Side-chain changes in a minibinder against a DUF4288 domain-containing protein

The target is a DUF4288 domain-containing protein from a Hyphomicrobiaceae bacterium, and the sequence used may be a single domain of it. The site spans strands and neighbouring loops, with acidic side chains surrounding exposed tryptophan, tyrosine and methionine residues. All structures and effects described here are model predictions, plausible but untested by experiment.

Target sequence: MFSWLRRRDEQIYPKDEMGEALYRFCSNPGKLPAEVAVWYDVYFDAEADADAVAKVLEQRRIDVMRDHDEEPNEGYGPWNIDFELPVRARHIDLKMSHDQIGRLVADYRGKIATCDISKWDGDEDE

Starting binder: QDELEQELLALVRKMRKLAASGDADRAEGLARVAAEFAEVMERYAESSPPRRANRLSKLFDRVRNSQ

Predicted structure:
């Protein structure tokens, strides 16, 4: 038995992308904040697709940063959007949000290069 | 302001490239790009909205720490 090897609670931190990201952010469930920022860095082959996704997000009052990266990393197109949105710091909400963003991006032939969790500080931004 | 913002975004793009490269001397390049970003950001923040400056700084830090 590996009694000194601490195991994480897989009900709180399932072994999927969002569970891993939440665990990396805060491995102590008692210290989880009410909300976290979920950060996305997304690339598209066509400017129109990047713009369409950005406009959907902006209609929901999400601030989207756009960039034209003429030398993107291998496998990515040159049109980039970057954004964050607040999500409750619970796996079920994170999974649902991630799935929704994933479908939106995929519908416009985008690729998510990075998705990670950080502190949400929306009150300080306003 | 637009010119400084474009320079900051170019540095973010450089950081993405270095983070993905796997070069053995990547750490030196990362430090050099980070120093240049800080220098340009100091100038940008003097005349730009704090929200935009913070957004760009967060983007850079996230890219730097993604590897």
């Amino acid at each position: 038995m590996f009694s000194w090897l601490r195991r994480r609670d897989e009900q709180i931190y399932p072994k999927d992308e969002m569970g891993e990201a939440l665990y990396r952010f805060c491995s102590n469930p008692g210290k989880l904040p009410a909300e976290v920022a979920v950060w996305y860095d997304v690339y598209f082959d066509a400017e129109a697709d990047a713009d369409a996704v950005a406009k959907v997000l902006e209609q929901r009052r999400i601030d989207v940063m756009r960039d034209h990266d003429e030398e993107p990393n291998e496998g990515y197109g040159p049109w980039n959007i970057d954004f964050e949105l607040p999500v409750r710091a619970r796996h079920i909400d994170l999974k649902m949000s991630h799935d929704q963003i994933g479908r939106l991006v995929a519908d416009y032939r985008g690729k998510i290069a990075t998705c990670d969790i950080s502190k949400w500080d929306g009150d300080e931004d306003e | 302001q637009d010119e400084l913002e474009q320079e900051l975004l170019a540095l973010v793009r450089k950081m993405r490239k270095l983070a993905a490269s796997g070069d053995a001397d990547r750490a030196e390049g990362l430090a050099r790009v980070a120093a240049e970003f800080a220098e340009v950001m100091e100038r940008y923040a003097e005349s730009s909205p704090p929200r935009r400056a913070n957004r760009l700084s967060k983007l850079f830090d996230r890219v730097r720490n993604s590897q």

The 67-residue binder meets the site with helices 1 and 3. Each step alters the working design, the best binder so far, which stays the same unless the changes are carried forward.

In the first step, the predicted consequence of p.Arg16Gln/p.Leu59Phe is greatly weakened binding. In helix 1, Arg16 forms a salt bridge with target Asp41 and a hydrogen bond to Tyr43; in helix 3, Leu59 rests on target Asp82. The variant cannot be placed reliably, perhaps because glutamine lacks the charge or phenylalanine is too bulky.

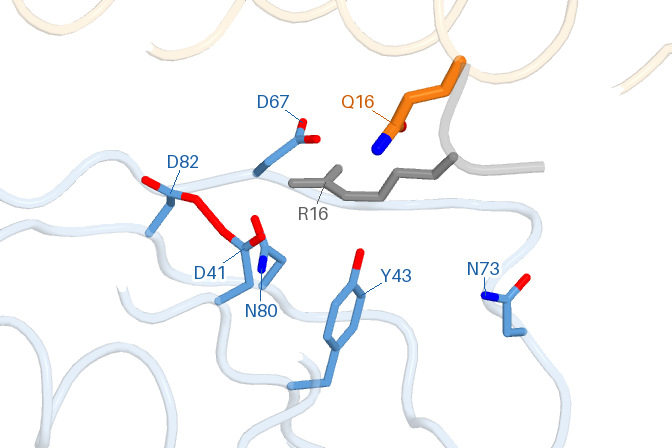
The p.Arg16Gln change near target Asp41 and Tyr43, with the old side chain gray, the new one orange and target residues blue. Throughout, dashed lines are the polar contacts of just the one model drawn; some don't hold up in repeat predictions, and the text doesn't count them.

Placed in the working design, p.Arg55Ile/p.Lys58Gln shifts predicted binding very unfavorably. These helix 3 residues originally form salt bridges, Arg55 with target Asp82 and Lys58 with target Glu84 and Asp121. Neither replacement is charged, which may explain why no dependable binding mode emerges.

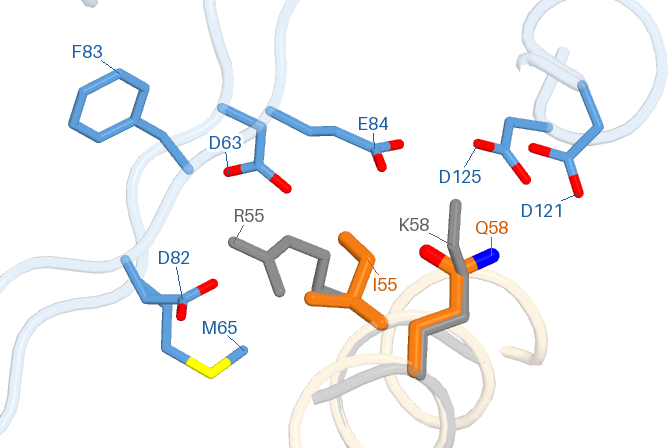
The p.Arg55Ile/p.Lys58Gln variant, laid onto the earlier pose, near target Asp82, Glu84 and Asp121.

The next step, p.Leu9Lys/p.Arg16Lys, raises predicted affinity. In helix 1, Lys9 keeps the leucine's contact with target Asp67, and also reaches Met65 and hydrogen-bonds to the backbone of Arg66. Lys16 preserves the bonds to target Asp41 and Tyr43 and adds a hydrogen bond to Asn80. Lysine's flexible chain and charged tip seem to suit both polar surroundings, though the contributions cannot be separated. Both changes are carried forward.

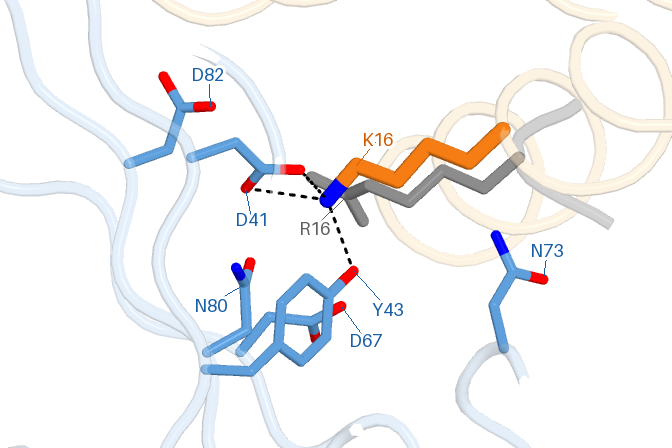
The p.Arg16Lys change near target Asp41, Tyr43 and Asn80.

When it comes to p.Lys16Tyr/p.Ser66Arg, modelled binding gets much worse. Tyrosine cannot reproduce the Lys16 salt bridge to target Asp41, and arginine may crowd target Trp39, against which the small Ser66 of helix 3 sits. The variant's position is too uncertain to check either idea.

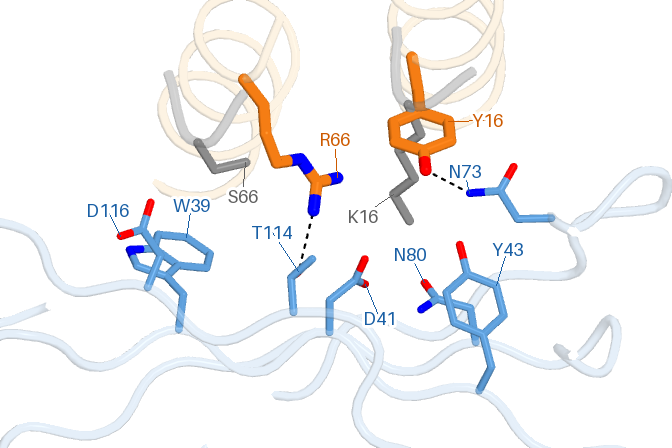
The p.Lys16Tyr/p.Ser66Arg changes near target Trp39, Asp41 and Tyr43.

The expected consequence of p.Lys16Arg/p.Lys58Pro is far weaker binding, with no trustworthy pose. Arginine at 16 already paired with target Asp41 in the starting binder, so proline is the likelier cause. It tends to disrupt helices and removes the charge that now engages target Glu84 and Glu124.

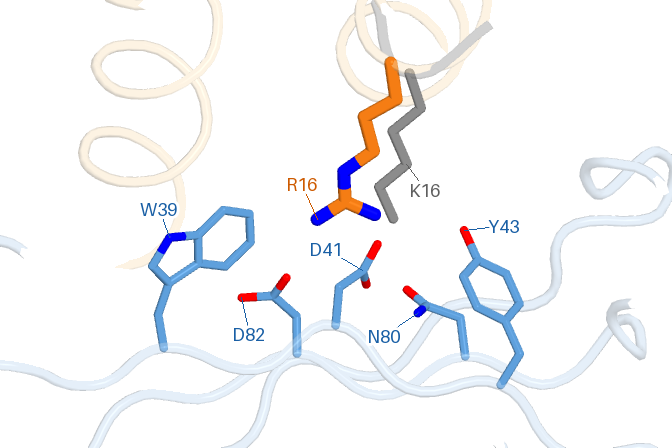
The p.Lys16Arg change, with the variant laid onto the earlier pose, near target Asp41, Tyr43 and Asn80.

Introducing p.Arg13Glu/p.Gln67Lys moves computed binding sharply in the unfavorable direction and leaves the docking unresolved. Arg13 in helix 1 lies against target Asp67 and Asp69, forming a salt bridge with the former, so a glutamate there is probably repelled. The binder's terminal Gln67 has no lasting target contact to lose.

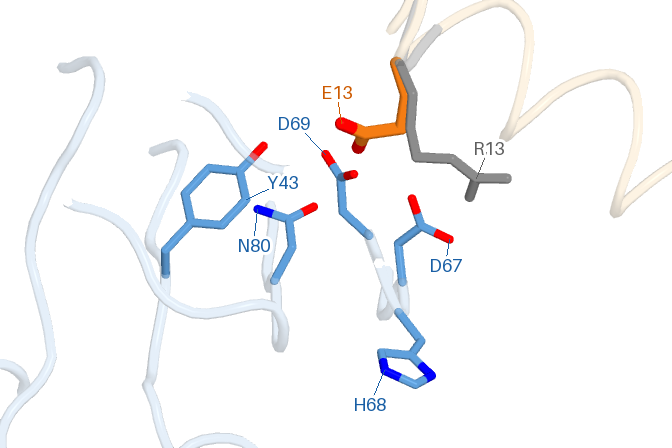
The p.Arg13Glu change, with the variant laid onto the earlier pose, near target Asp67 and Asp69.

As for p.Lys58Glu/p.Leu59Arg, it lowers predicted affinity greatly. Glu58 gives up the salt bridges to target Glu84 and Glu124 and only grazes Ser118. Arg59 bonds to target Asp82 and Asn80, but the binder shifts, and Lys16 loses its hydrogen bonds to target Tyr43 and Asn80. New salt bridges, including binder Arg52 to target Asp63, apparently do not compensate.

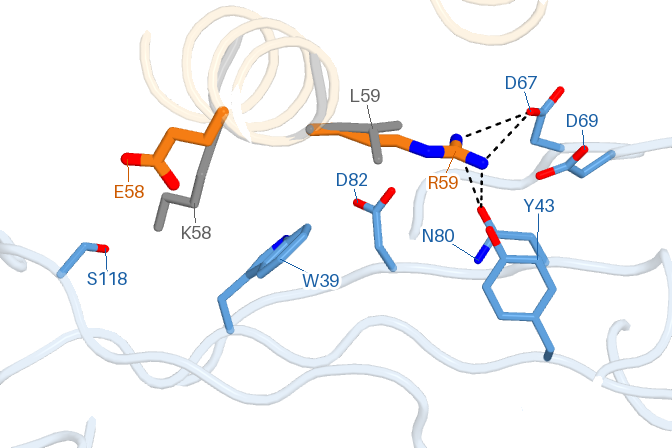
The p.Leu59Arg/p.Lys58Glu changes, with the old binder laid onto the new pose, near target Asn80, Asp82 and Ser118.

With p.Lys17His/p.Lys58Arg, modelled binding gets better. His17 in helix 1 keeps the lysine's packing and backbone hydrogen bond at target Glu71 and adds a hydrogen bond to Asp69. Arg58 retains the salt bridge to target Glu84, though not to Glu124, and binder Arg62 settles against target Ser118. The compact, polar histidine may fit this loop well, but neither change is tested alone. Both are carried forward.

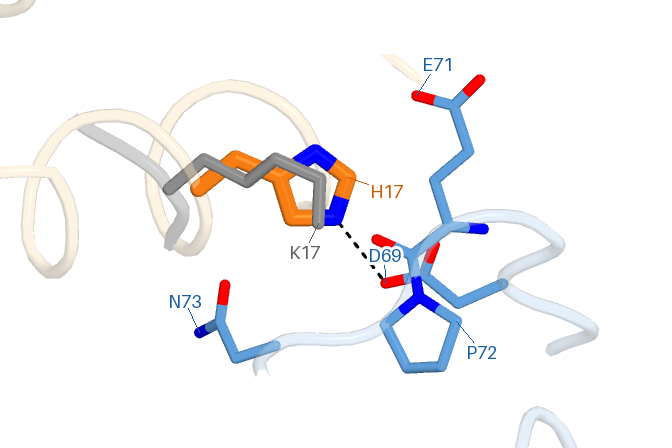
The p.Lys17His change near target Asp69 and Glu71.

The predicted consequence of p.Arg51Tyr/p.Arg55Lys is weakened binding. In helix 3, Tyr51 forfeits the arginine's salt bridge to target Glu126 and merely brushes Asp63. Lys55 still contacts target Asp63 and Met65, but loses the Asp82 salt bridge and the backbone hydrogen bonds to both aspartates. Arginine's broad guanidinium group seems better able to span these partners.

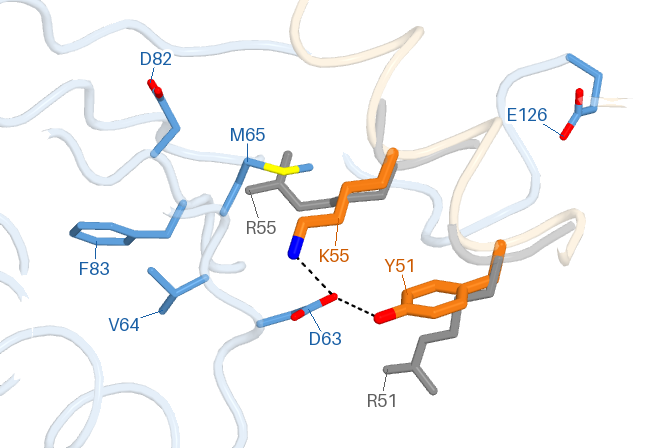
The p.Arg55Lys/p.Arg51Tyr changes near target Asp63, Asp82 and Glu126.

In the working design, p.Arg55Phe/p.Ser66Leu has a very unfavorable effect on computed binding. Phe55 cannot bond to target Asp63 or Asp82 and scarcely reaches Met65, while Leu66 loses the serine's contact with target Trp39. The binder moves, and Lys16 parts from target Tyr43. Hydrophobic bulk appears to be a poor substitute for the polar links of Arg55.

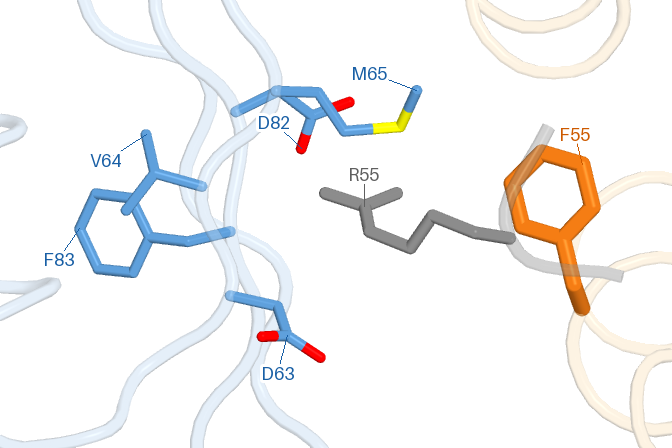
The p.Arg55Phe change near target Asp63, Met65 and Asp82.

The following step, p.Leu56Tyr/p.Leu59Ile, lowers expected affinity by a wide margin. In helix 3, Tyr56 lies on target Met65 as the leucine does, and Ile59 keeps the Asp82 contact while also touching Met65. These contacts do not explain the drop. Elsewhere, binder Arg51 loses its salt bridge to target Glu126 and Arg52 leaves Met65, suggesting that the new shapes disturb the fit.

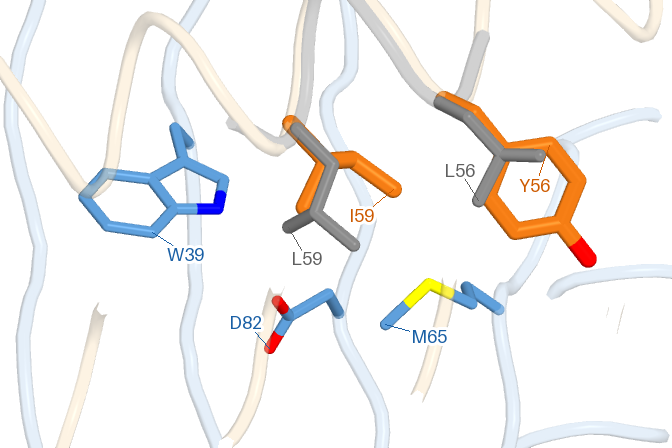
The p.Leu59Ile/p.Leu56Tyr changes near target Trp39, Met65 and Asp82.

Turning to p.Arg58Lys/p.Arg62Glu, predicted binding gets much worse, and the model finds no convincing placement. Arg62 in helix 3 lies on target Trp39 and Ser118, pairs with Glu84 and hydrogen-bonds to the Lys119 backbone. Lysine at 58 paired with target Glu84 in earlier designs, so the charge reversal at 62 is the more probable cause.

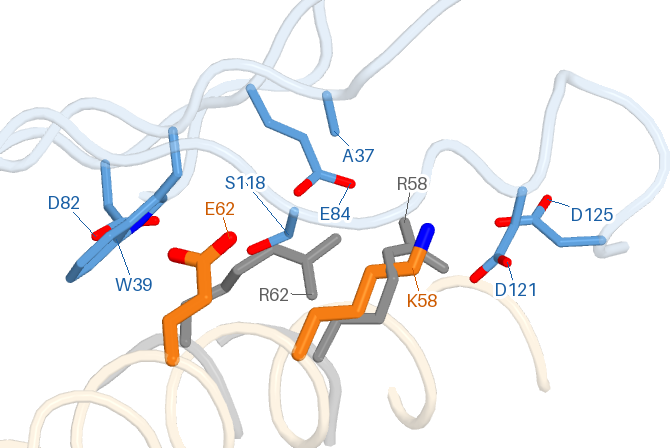
The p.Arg62Glu/p.Arg58Lys variant, laid onto the earlier pose, near target Trp39, Glu84 and Ser118.

The modelled consequence of p.Lys9Tyr/p.Arg58Ser is severely weakened binding, with the binder's location uncertain. Tyrosine may not reproduce the Lys9 hydrogen bond to the target Arg66 backbone, and the short, neutral serine cannot form a salt bridge with target Glu84.

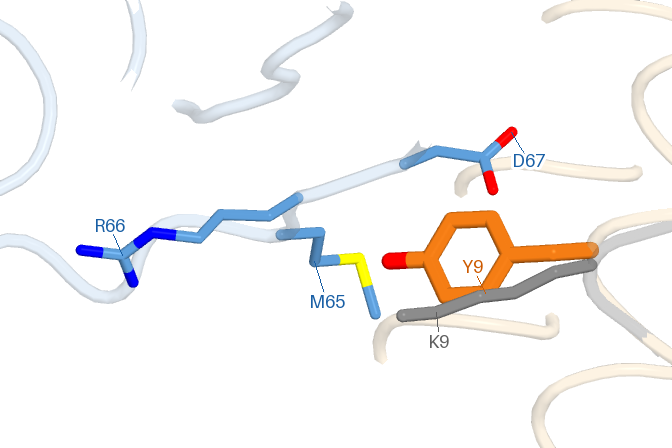
The p.Lys9Tyr change near target Met65, Arg66 and Asp67.

Adding p.His17Arg/p.Arg52Trp shifts predicted binding very unfavorably. Locally little seems lost: Arg17 forms a salt bridge with target Asp69 and keeps the Glu71 backbone hydrogen bond, and Trp52 in helix 3 takes over the arginine's contact with target Met65. However, the binder is displaced, possibly by the larger side chains, and Arg55 loses hold of target Met65 and Asp82.

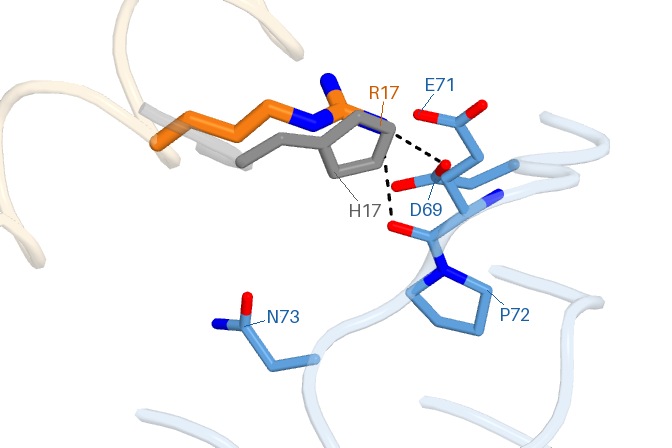
The p.His17Arg change near target Asp69 and Glu71.

As for p.Arg13Lys/p.Arg62Leu, it greatly lowers computed affinity and yields no credible complex. Lys13 keeps a positive charge for target Asp67, whereas Leu62 can neither pair with target Glu84 nor hydrogen-bond through its side chain to Lys119. The loss at 62 is the likelier cause, although it is not isolated.

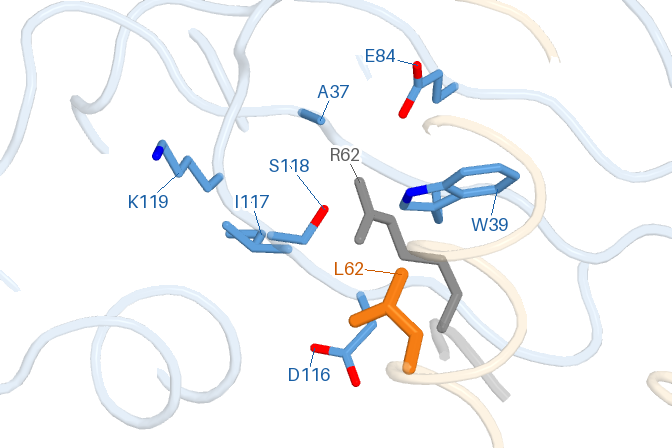
The p.Arg62Leu change near target Trp39, Glu84, Ser118 and Lys119.

When it comes to p.Ala20Asp/p.Pro50Asp, expected binding gets far worse. Asp20 in helix 1 presses on target Asn73, which the alanine only skims, and position 50 in helix 3 has no persistent target contact either way. Binder Lys16 gains a salt bridge to target Asp82 while Arg55 loses its own. Extra negative charge near an acidic surface may be responsible, but the local contacts offer little explanation.

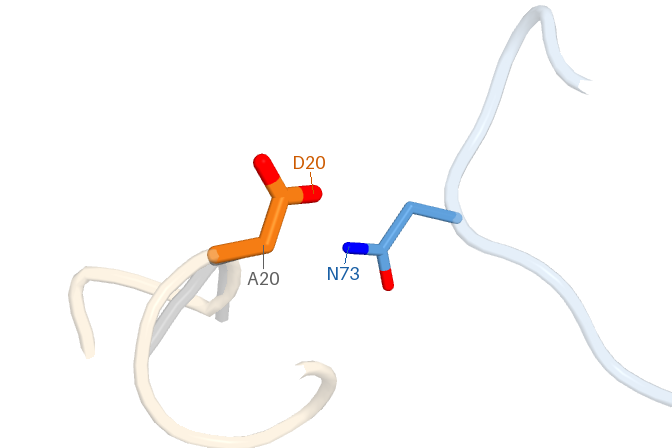
The p.Ala20Asp change near target Asn73.

The best design overall carries p.Leu9Lys/p.Arg16Lys/p.Lys17His/p.Lys58Arg. It is predicted to bind far better than the starting binder, and its interface is modelled with confidence.

Final binder: QDELEQELKALVRKMKHLAASGDADRAEGLARVAAEFAEVMERYAESSPPRRANRLSRLFDRVRNSQ

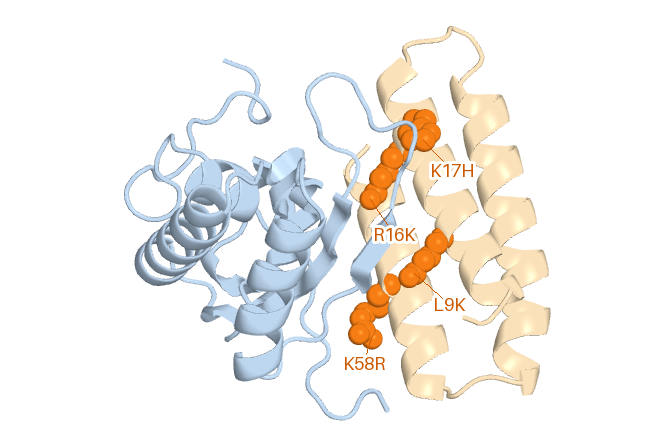
The final complex, with the target pale blue, the binder pale orange and side chains that differ from the start as orange spheres.

The predictions favor a positively charged binder face matched to the target's acids, although changes came in pairs and preferences at single positions remain inferences. On helix 1, they favor Lys9 along target Met65 to Asp67, Arg13 at Asp67, Lys16 at Asp41, Tyr43 and Asn80, and His17 at Asp69 and Glu71. On helix 3, they favor arginines: Arg51 for target Glu126, Arg55 for Asp63 and Asp82, and Arg58 and Arg62 for Glu84. Packing comes from binder Arg52 and Leu56 on target Met65, Leu59 on Asp82, and Arg62, Val63 and a small Ser66 on Trp39.

The predictions disfavor added acids, neutral replacements for the salt-bridging residues, proline in the middle of helix 3, and bulky aromatics at the interface. Even a new salt bridge appears to be a poor trade when it comes with a shifted binder and the loss of existing bonds.